This protein is an antibody Fv, a heavy-chain variable domain paired with a light-chain one, and its target is phosphoribosyl-ATP pyrophosphatase from Methylobacterium radiotolerans, an enzyme of histidine biosynthesis. Every effect reported here rests on a structure prediction model's score for the interface; the structures are computed too, and nothing has been measured. Residues are counted straight along each chain, not by an antibody numbering scheme.

Target sequence: MTAYTLADLAALVASRAGTDPATSYTAKLLSEGPAKAAKKLGEEAVEAAIAAVQGDKTGLRNEAADVLYHLVVLLWAGGVELDAVMAELERRTAQSGIAEKAARRPA

Starting design, heavy chain then light chain: VH: QVQLQQSGAELVKPGASVKLSCKASGYNITYYIMYWVKQRPGQGLEWIGEILAVLDKINFNEKFKSKATLTVDKSSSTAYMQLSSLTSEDSAVYYCTRGLPMNYWGQGTLVTVSA VL: DIQMTQSPASLSVSVGETVTITCRASENFIVYAAWYQQKQGKSPQLLVYAYNNLKDGVPSRFSGSGSGTQYSLKINSLQSEDFGSYYCQHLYKNVTTFGGGTKLEIK

A model of the two together, with the target as the first chain:
Amino acid sequence: MTAYTLADLAALVASRAGTDPATSYTAKLLSEGPAKAAKKLGEEAVEAAIAAVQGDKTGLRNEAADVLYHLVVLLWAGGVELDAVMAELERRTAQSGIAEKAARRPA
Amino acid sequence: QVQLQQSGAELVKPGASVKLSCKASGYNITYYIMYWVKQRPGQGLEWIGEILAVLDKINFNEKFKSKATLTVDKSSSTAYMQLSSLTSEDSAVYYCTRGLPMNYWGQGTLVTVSA
Amino acid sequence: DIQMTQSPASLSVSVGETVTITCRASENFIVYAAWYQQKQGKSPQLLVYAYNNLKDGVPSRFSGSGSGTQYSLKINSLQSEDFGSYYCQHLYKNVTTFGGGTKLEIK
């Protein structure tokens, strides 16, 4: 009973990216160019923000899922691996710890 | 560091089968499509097929559908390609490569089919 | 099935020249287009993915362009290490197709 992960979603998107646009929303979205996937990501991000401000927990969950989905599609379209994104986040966590130490040191 | 280490050169007789391996390290082999590519001496690249283990999804170039079998052993992090009913037309270097994009390539395995 | 036409098949040029290699697909739908360099006796190496994104570490004298059924690789100010074979790649309806290749030789 393994929890569903972003890696699972990335694998799913990759498996659908080369399929027939007439039968796959992922393939259709990609066939219209990376600008379309980027627009969808922006739209879903705004909807998520609205849901959050309104205290709509169900809406926020649903829009966040849409954000993650469209983000992964955009990563595929741009040739950026999910693992590369995660490595960058890991680097920032280490750098943030270093920056935090620097901010605490007397001038 | 992502690395793909392929099995060594094979010298085989016509009609035989051969099983080539591609050991992946530095990532989880199950979440990425593994592609197999053929290159005959002095010729271009030809896609054989691909396997995505987490979804049990395999796609083939129709030319190779009856020639090649693709599997992944998750516990050893190794992809395999078996080539059957070998002929001189199967003499080539075979590459495994991880997509997308295909930015990691194995070193290639030379298969020579000789009577 | 997708037909890929890569031209020229071979090209004899001098160091310092500018070279353009072109691929044309028979179908007007390209989800993914990429370029690879292969030195004699070596594995192919990715140069350009998703039309115009350079892989990290690839010199800026390489550039990709195009959309739809036609896309090109351009090498400005050719260097001696650029000689070798070049292949385009196209993904459509679960079929990956390589162009026939371009052998780039020193004049």

We begin with how the starting design sits. The heavy chain covers a helical face of the target. Heavy-chain Y31, I33, L52 and L55 lie against target A7, D8, A11, L12, A14 and S15, mostly small or greasy residues, and heavy-chain K57 hydrogen-bonds to the backbone of target S15. Next to this lies an acidic patch: heavy-chain Y32 hydrogen-bonds to target D83, and heavy-chain R98 forms a salt bridge with target E81. Target W76 is a shared hydrophobic landmark, touched by heavy-chain L100 and by light-chain V31, Y32 and L91. The light chain also rests on target G78 and G79 through Y49, while K93 and N94 pair backbone to backbone with target G18.

The first mutant carries heavy-chain Y27S, in CDR-H1. The tyrosine sits at the rim and only grazes target D83. By the model, this mutant is more likely to bind, and it becomes the current lead. S27 makes no lasting contact of its own. Elsewhere, light-chain Y49 gains a hydrogen bond to the backbone of target G78, while light-chain V31 lets go of target L30 and light-chain L91 of target W76. The contacts don't clearly explain the gain; perhaps a large aromatic ring is simply of little use at this spot.

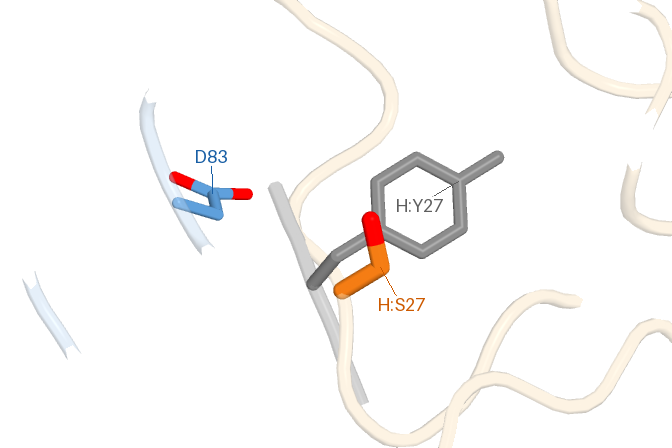
Close-up of heavy-chain Y27S near target D83, with the old side chain in gray, the new one in orange and the target's residues in blue. Throughout, dashed lines are the polar contacts of just the one model drawn; only those that persist from model to model count as bonds in the text.

Next comes light-chain V31G, in CDR-L1. In the current lead, V31 makes light contact with target A17 and G18. The edit is predicted to diminish binding severely, so the lead stays as it is. The model no longer places this mutant on the target with any confidence, so there are no new contacts to interpret. Glycine removes the whole hydrophobic side chain and makes the loop more flexible, and either change may contribute.

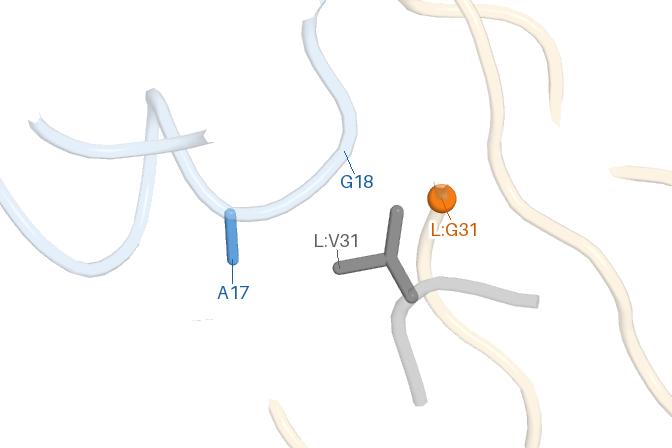
Close-up of light-chain V31G, with target residues A17 and G18.

Heavy-chain Y32R tests the acidic patch from CDR-H1. Y32 lies against target D83 and hydrogen-bonds to it. Would a positive charge do better here? The model says this mutant is less likely to bind, and the edit is dropped. R32 does form a salt bridge, but with target E81, and the contact with target D83 is gone. Heavy-chain R98 already pairs with target E81 in the starting design, so a second arginine there may add little that is new.

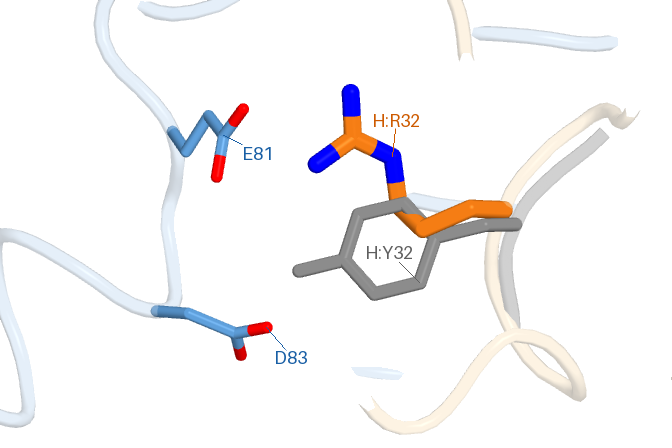
Close-up of heavy-chain Y32R, with target residues E81 and D83.

In CDR-H2, the edit is heavy-chain L52V. L52 nestles against target A11 and S15 on the helical face. Shortening it to valine is a modest change on paper, yet the mutant is much less likely to bind, by the model, and the current lead stands. No trustworthy placement comes back, so the new contacts can't be read. A likely reason is that valine is too short to fill the space leucine occupies.

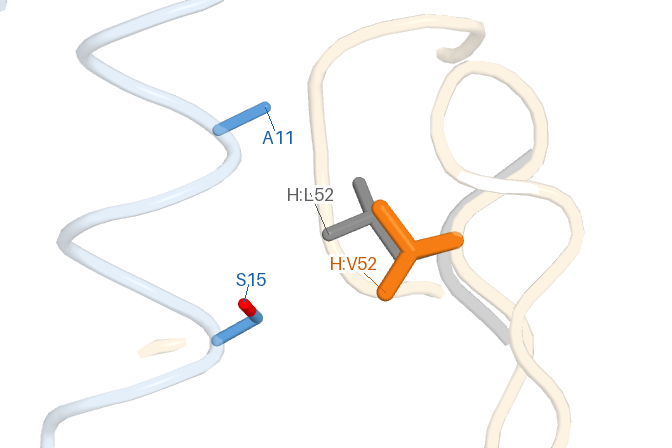
Close-up of heavy-chain L52V, with target residues A11 and S15.

Two edits now arrive together: heavy-chain Y31H in CDR-H1 and light-chain N94G in CDR-L3. Y31 rests on target A7 and D8, while N94 pairs with target G18 through its backbone alone. The pair is predicted to boost binding, and both edits pass into the current lead. H31 keeps the contacts with target A7 and D8, reaches A11 as well, and hydrogen-bonds to D8. G94 keeps the backbone pairing, which needs no side chain. The new hydrogen bond to an acidic residue is a plausible source of the gain, but nothing here separates the two edits.

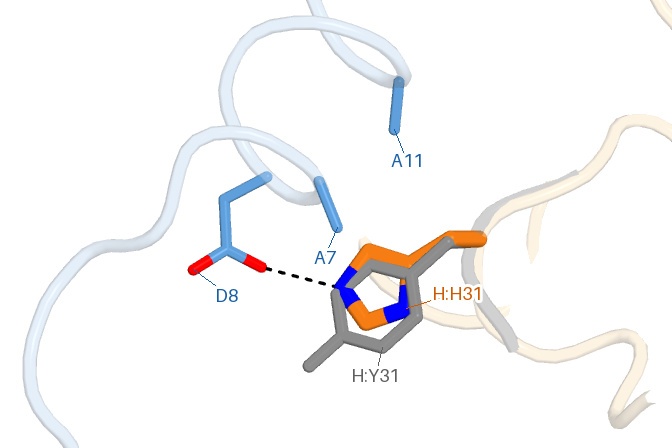
Close-up of heavy-chain Y31H, with target residues A7, D8 and A11.

The next mutant joins heavy-chain L55P, in CDR-H2, to light-chain Y49R, a framework position. L55 lies against target L12; Y49 touches target G78 and G79 and hydrogen-bonds to the backbone of G78. Together the edits make binding far less likely, by the model, and neither is kept. P55 loses its hold on the target. R49 hydrogen-bonds to the backbone of target W76 and A77 and still touches G79, and heavy-chain L100 picks up target G79, V80 and E81, but heavy-chain L52 leaves S15. The lost leucine contact with L12 may weigh heavily, though this mutant alone can't assign the blame.

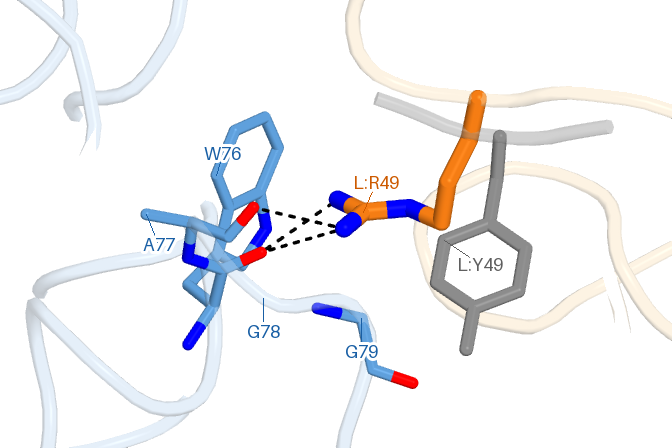
Close-up of light-chain Y49R, with target residues W76, A77, G78 and G79.

Light-chain Y49 is edited again, this time as Y49Q alongside A50L in CDR-L2. Y49 has the contacts just described, and A50 merely brushes target A77. The model sees practically no change in the likelihood of binding, and the current lead is retained. Q49 hydrogen-bonds to the backbone of target G79 instead of G78, and L50 now covers G78. Heavy-chain K57 and light-chain N53 gain contacts with target S15 and G78, while heavy-chain Y32 loses E81 and heavy-chain L100 loses W76. Gains and losses seem to offset one another.

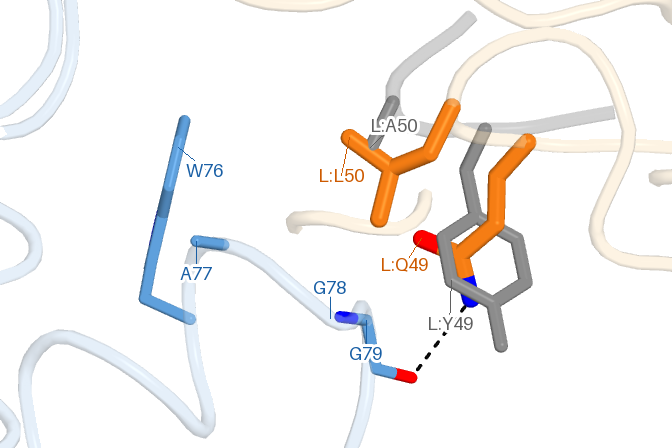
Close-up of light-chain Y49Q and A50L, with target residues W76, A77, G78 and G79.

Heavy-chain L100S takes us to CDR-H3. L100 lies on target W76, a pairing of two hydrophobic side chains. With serine there, predicted binding is about level with the current lead, which is left unchanged. S100 still touches target W76. The leucine's extra bulk may therefore contribute little in this pose.

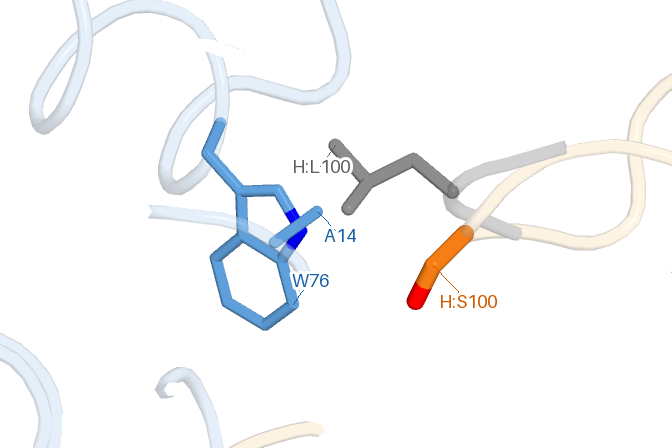
Close-up of heavy-chain L100S, with target residues A14 and W76.

Heavy-chain L55T changes the CDR-H2 leucine on its own. L55 again starts out against target L12. The edit is predicted to diminish binding strongly, and the current lead is untouched. T55 keeps no lasting hold on the target, and heavy-chain L52 also loses S15; a new contact between heavy-chain P101 and target G79 does not make up for this. Threonine is smaller and more polar than leucine, a poorer match for a leucine partner.

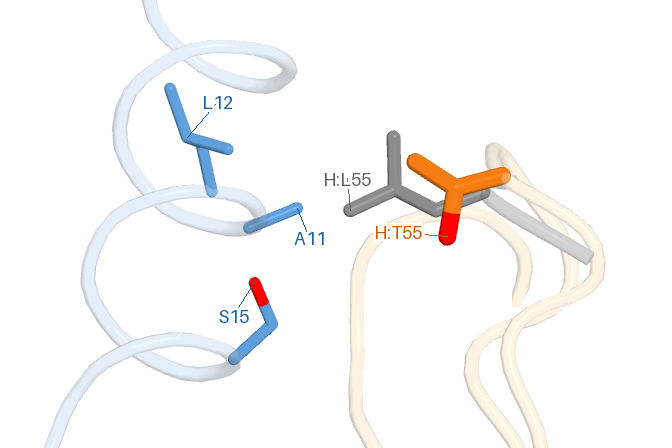
Close-up of heavy-chain L55T, with target residues A11, L12 and S15.

The following mutant combines heavy-chain L52T and V54A, both in CDR-H2. L52 sits on target A11 and S15, and V54 has slight contact with target D8 and A11. By the model, this pair is much less likely to bind, so neither edit is carried forward. Again the predicted placement is too uncertain to interpret. Both edits trim hydrophobic bulk facing the helix, which may be the trouble, but their shares can't be separated.

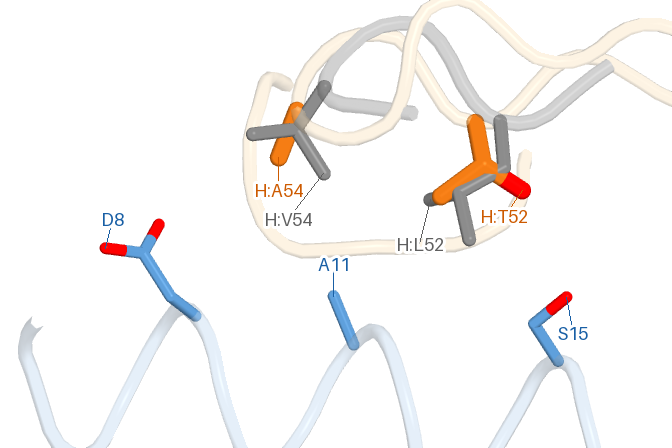
Close-up of heavy-chain L52T and V54A, with target residues D8, A11 and S15.

Back in CDR-H3, the edit is heavy-chain L100P. The leucine's contact is with target W76. The proline mutant is less likely to bind, by the model, and the current lead holds. Curiously, P100 touches both target W76 and A14, one residue more than before, so the contacts don't explain the loss. Proline's stiff backbone may suit this loop poorly.

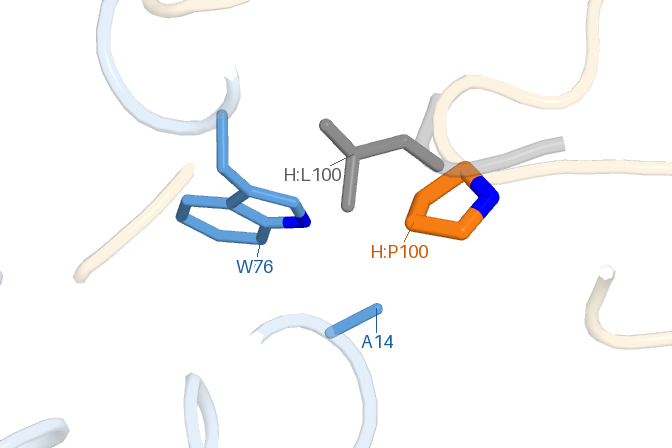
Close-up of heavy-chain L100P, with target residues A14 and W76.

Heavy-chain H31W returns to CDR-H1. H31 now touches target A7, D8 and A11 and hydrogen-bonds to D8. Replacing it with tryptophan is predicted to diminish binding greatly, and H31 stays. The model offers no reliable placement, so the contacts are silent. Tyrosine and histidine both sit acceptably here; tryptophan, the largest side chain, may be too bulky.

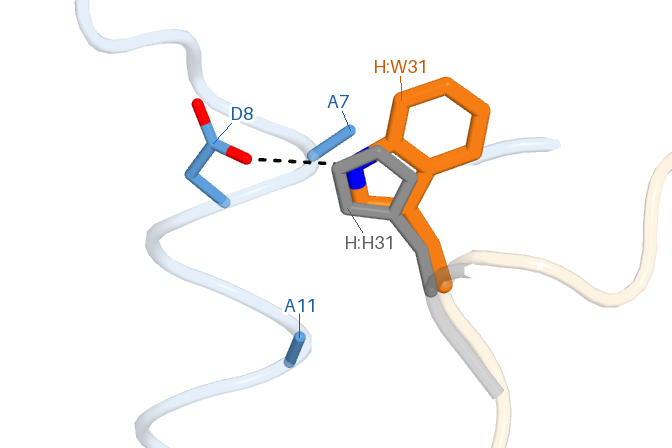
Close-up of heavy-chain H31W, with target residues A7, D8 and A11.

Light-chain N52G, in CDR-L2, changes a residue with no lasting contact with the target. This mutant is more likely to bind, by the model, and becomes the current lead. G52 makes no contact either. The visible differences lie elsewhere: light-chain Y51 now rests on target A77, while heavy-chain L52 gives up S15. Glycine's added flexibility may let its neighbor Y51 settle better, though the contacts give only a hint of this.

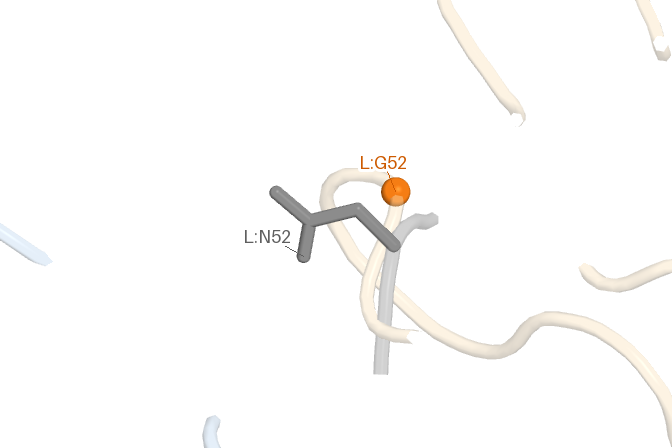
Close-up of light-chain N52G, with no target residue close enough to be drawn.

Now light-chain Y49S, in the framework, is paired with light-chain V95I, in CDR-L3. Y49 touches target G78 and G79 and hydrogen-bonds to the backbone of G78; V95 has no lasting contact. The combination is predicted to boost binding, and both edits join the current lead. S49 merely skims target G79, I95 still touches nothing, and heavy-chain L100 gains contact with target E81. On paper the light chain has lost a good contact, so the contacts don't account for the gain, nor do they show which edit matters.

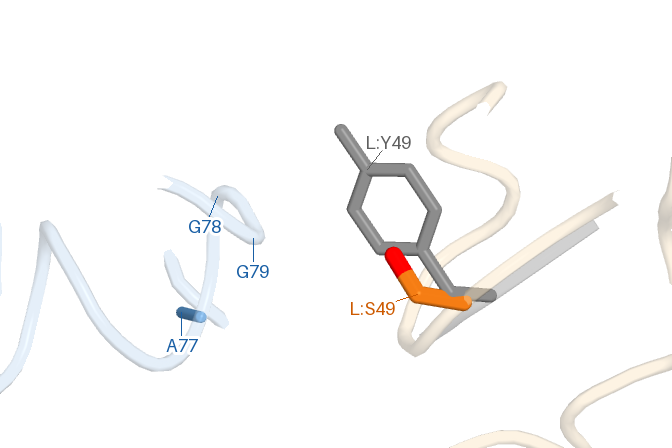
Close-up of light-chain Y49S, with target residues A77, G78 and G79.

Light-chain Y51S and N53S both fall in CDR-L2. Y51 hydrogen-bonds to the backbone of target L30 and lies against G33, P34 and A77; N53 hydrogen-bonds to the backbone of A77 and covers G78. With both cut to serine, the mutant is far less likely to bind, by the model, and the current lead remains. S51 retains only a faint touch on target A77, and S53 holds nothing. Serine is polar but probably too small to replace either residue's reach.

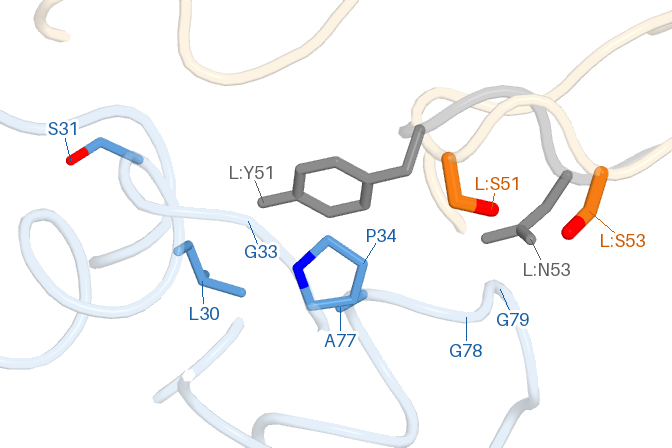
Close-up of light-chain Y51S and N53S, with target residues L30, S31, G33, P34, A77, G78 and G79.

The same two positions now take larger, greasy side chains: light-chain Y51I and N53L. The old contacts are those just listed. Does restoring bulk help? A steep drop in binding is predicted, and neither edit is adopted. I51 finds no lasting contact, L53 keeps only target G78, and heavy-chain L100 loses E81. Neither new side chain can hydrogen-bond, so both side-chain bonds to the target's backbone are gone.

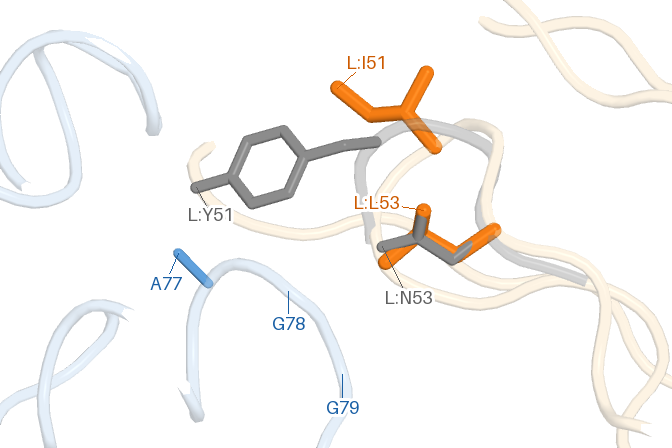
Close-up of light-chain Y51I and N53L, with the old binder laid onto the new pose and target residues A77, G78 and G79.

Another pair spans both chains: heavy-chain L100R and light-chain Y51Q. L100 touches target W76 and E81, and Y51 has the same broad contacts as before. The model makes this mutant much less likely to bind, and the current lead is kept. R100 is busy: its side chain hydrogen-bonds to the backbone of target A14 and A17, its own backbone bonds to W76, and it still lies against W76. Q51, however, touches only target P34, and heavy-chain K57 loses its bond to S15. Glutamine is polar but lacks tyrosine's aromatic ring, which may matter here, though the two edits remain entangled.

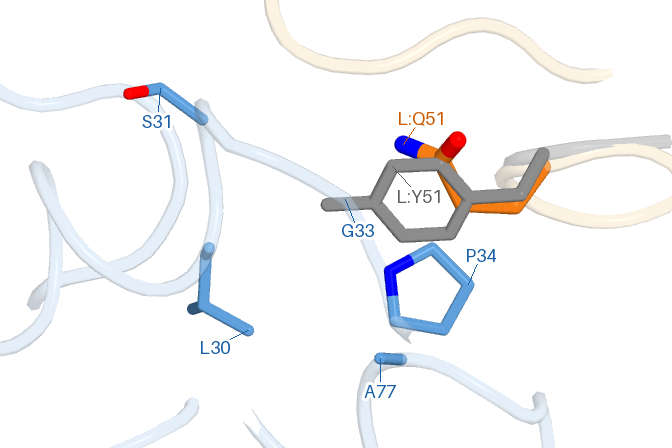
Close-up of light-chain Y51Q, with target residues L30, S31, G33, P34 and A77.

The best design overall is therefore the lead that gained light-chain Y49S and V95I. It also carries heavy-chain Y27S and Y31H and light-chain N94G and N52G. By the model, it is far more likely to bind than the starting design, and its predicted interface is a confident one.

Final design, heavy chain then light chain: VH: QVQLQQSGAELVKPGASVKLSCKASGSNITHYIMYWVKQRPGQGLEWIGEILAVLDKINFNEKFKSKATLTVDKSSSTAYMQLSSLTSEDSAVYYCTRGLPMNYWGQGTLVTVSA VL: DIQMTQSPASLSVSVGETVTITCRASENFIVYAAWYQQKQGKSPQLLVSAYGNLKDGVPSRFSGSGSGTQYSLKINSLQSEDFGSYYCQHLYKGITTFGGGTKLEIK

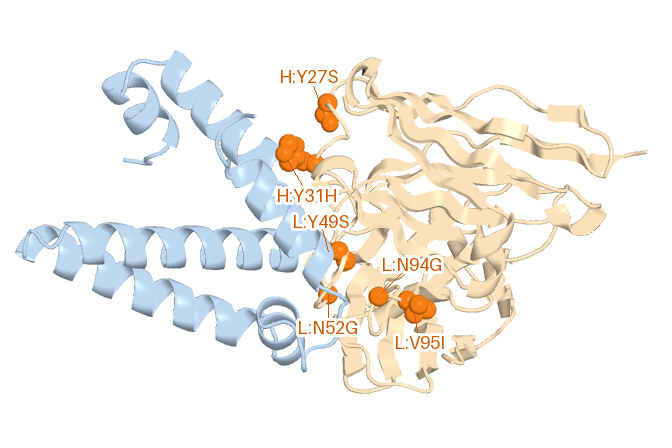
The whole final complex, with the target in pale blue, the binder in pale orange and the side chains that differ from the start shown as orange spheres.

What, then, does this target want from a binder? The predictions favor a snug hydrophobic contact on the helical face. Heavy-chain L55 should stay leucine: threonine alone is costly, and proline fails in company. Heavy-chain L52 looks just as strict, since even valine is too much of a change. At heavy-chain 31, a mid-sized aromatic that can hydrogen-bond near target D8 is favored, and tryptophan is best avoided. Heavy-chain Y32 serves target D83 better than arginine does, so adding positive charge beside acidic residues is no sure win.

On the light chain, V31 should not become glycine. Y51 appears to be an anchor, combining an aromatic surface with a hydrogen bond to the target's backbone; serine, isoleucine and glutamine all accompany large predicted losses, though always with a second edit. N53 probably helps, but it is never tested alone.

Other places are more forgiving. Heavy-chain 100 tolerates serine but not proline, and arginine is unresolved. Light-chain 49 accepts serine or glutamine in the pairs tried, and light-chain 94 can be glycine because its backbone does the work. At the rim, heavy-chain 27 favors small serine over tyrosine, and light-chain 52 favors glycine. Heavy-chain R98 and K57 and light-chain K93 make sensible polar contacts, but they are never edited, so their importance remains an assumption.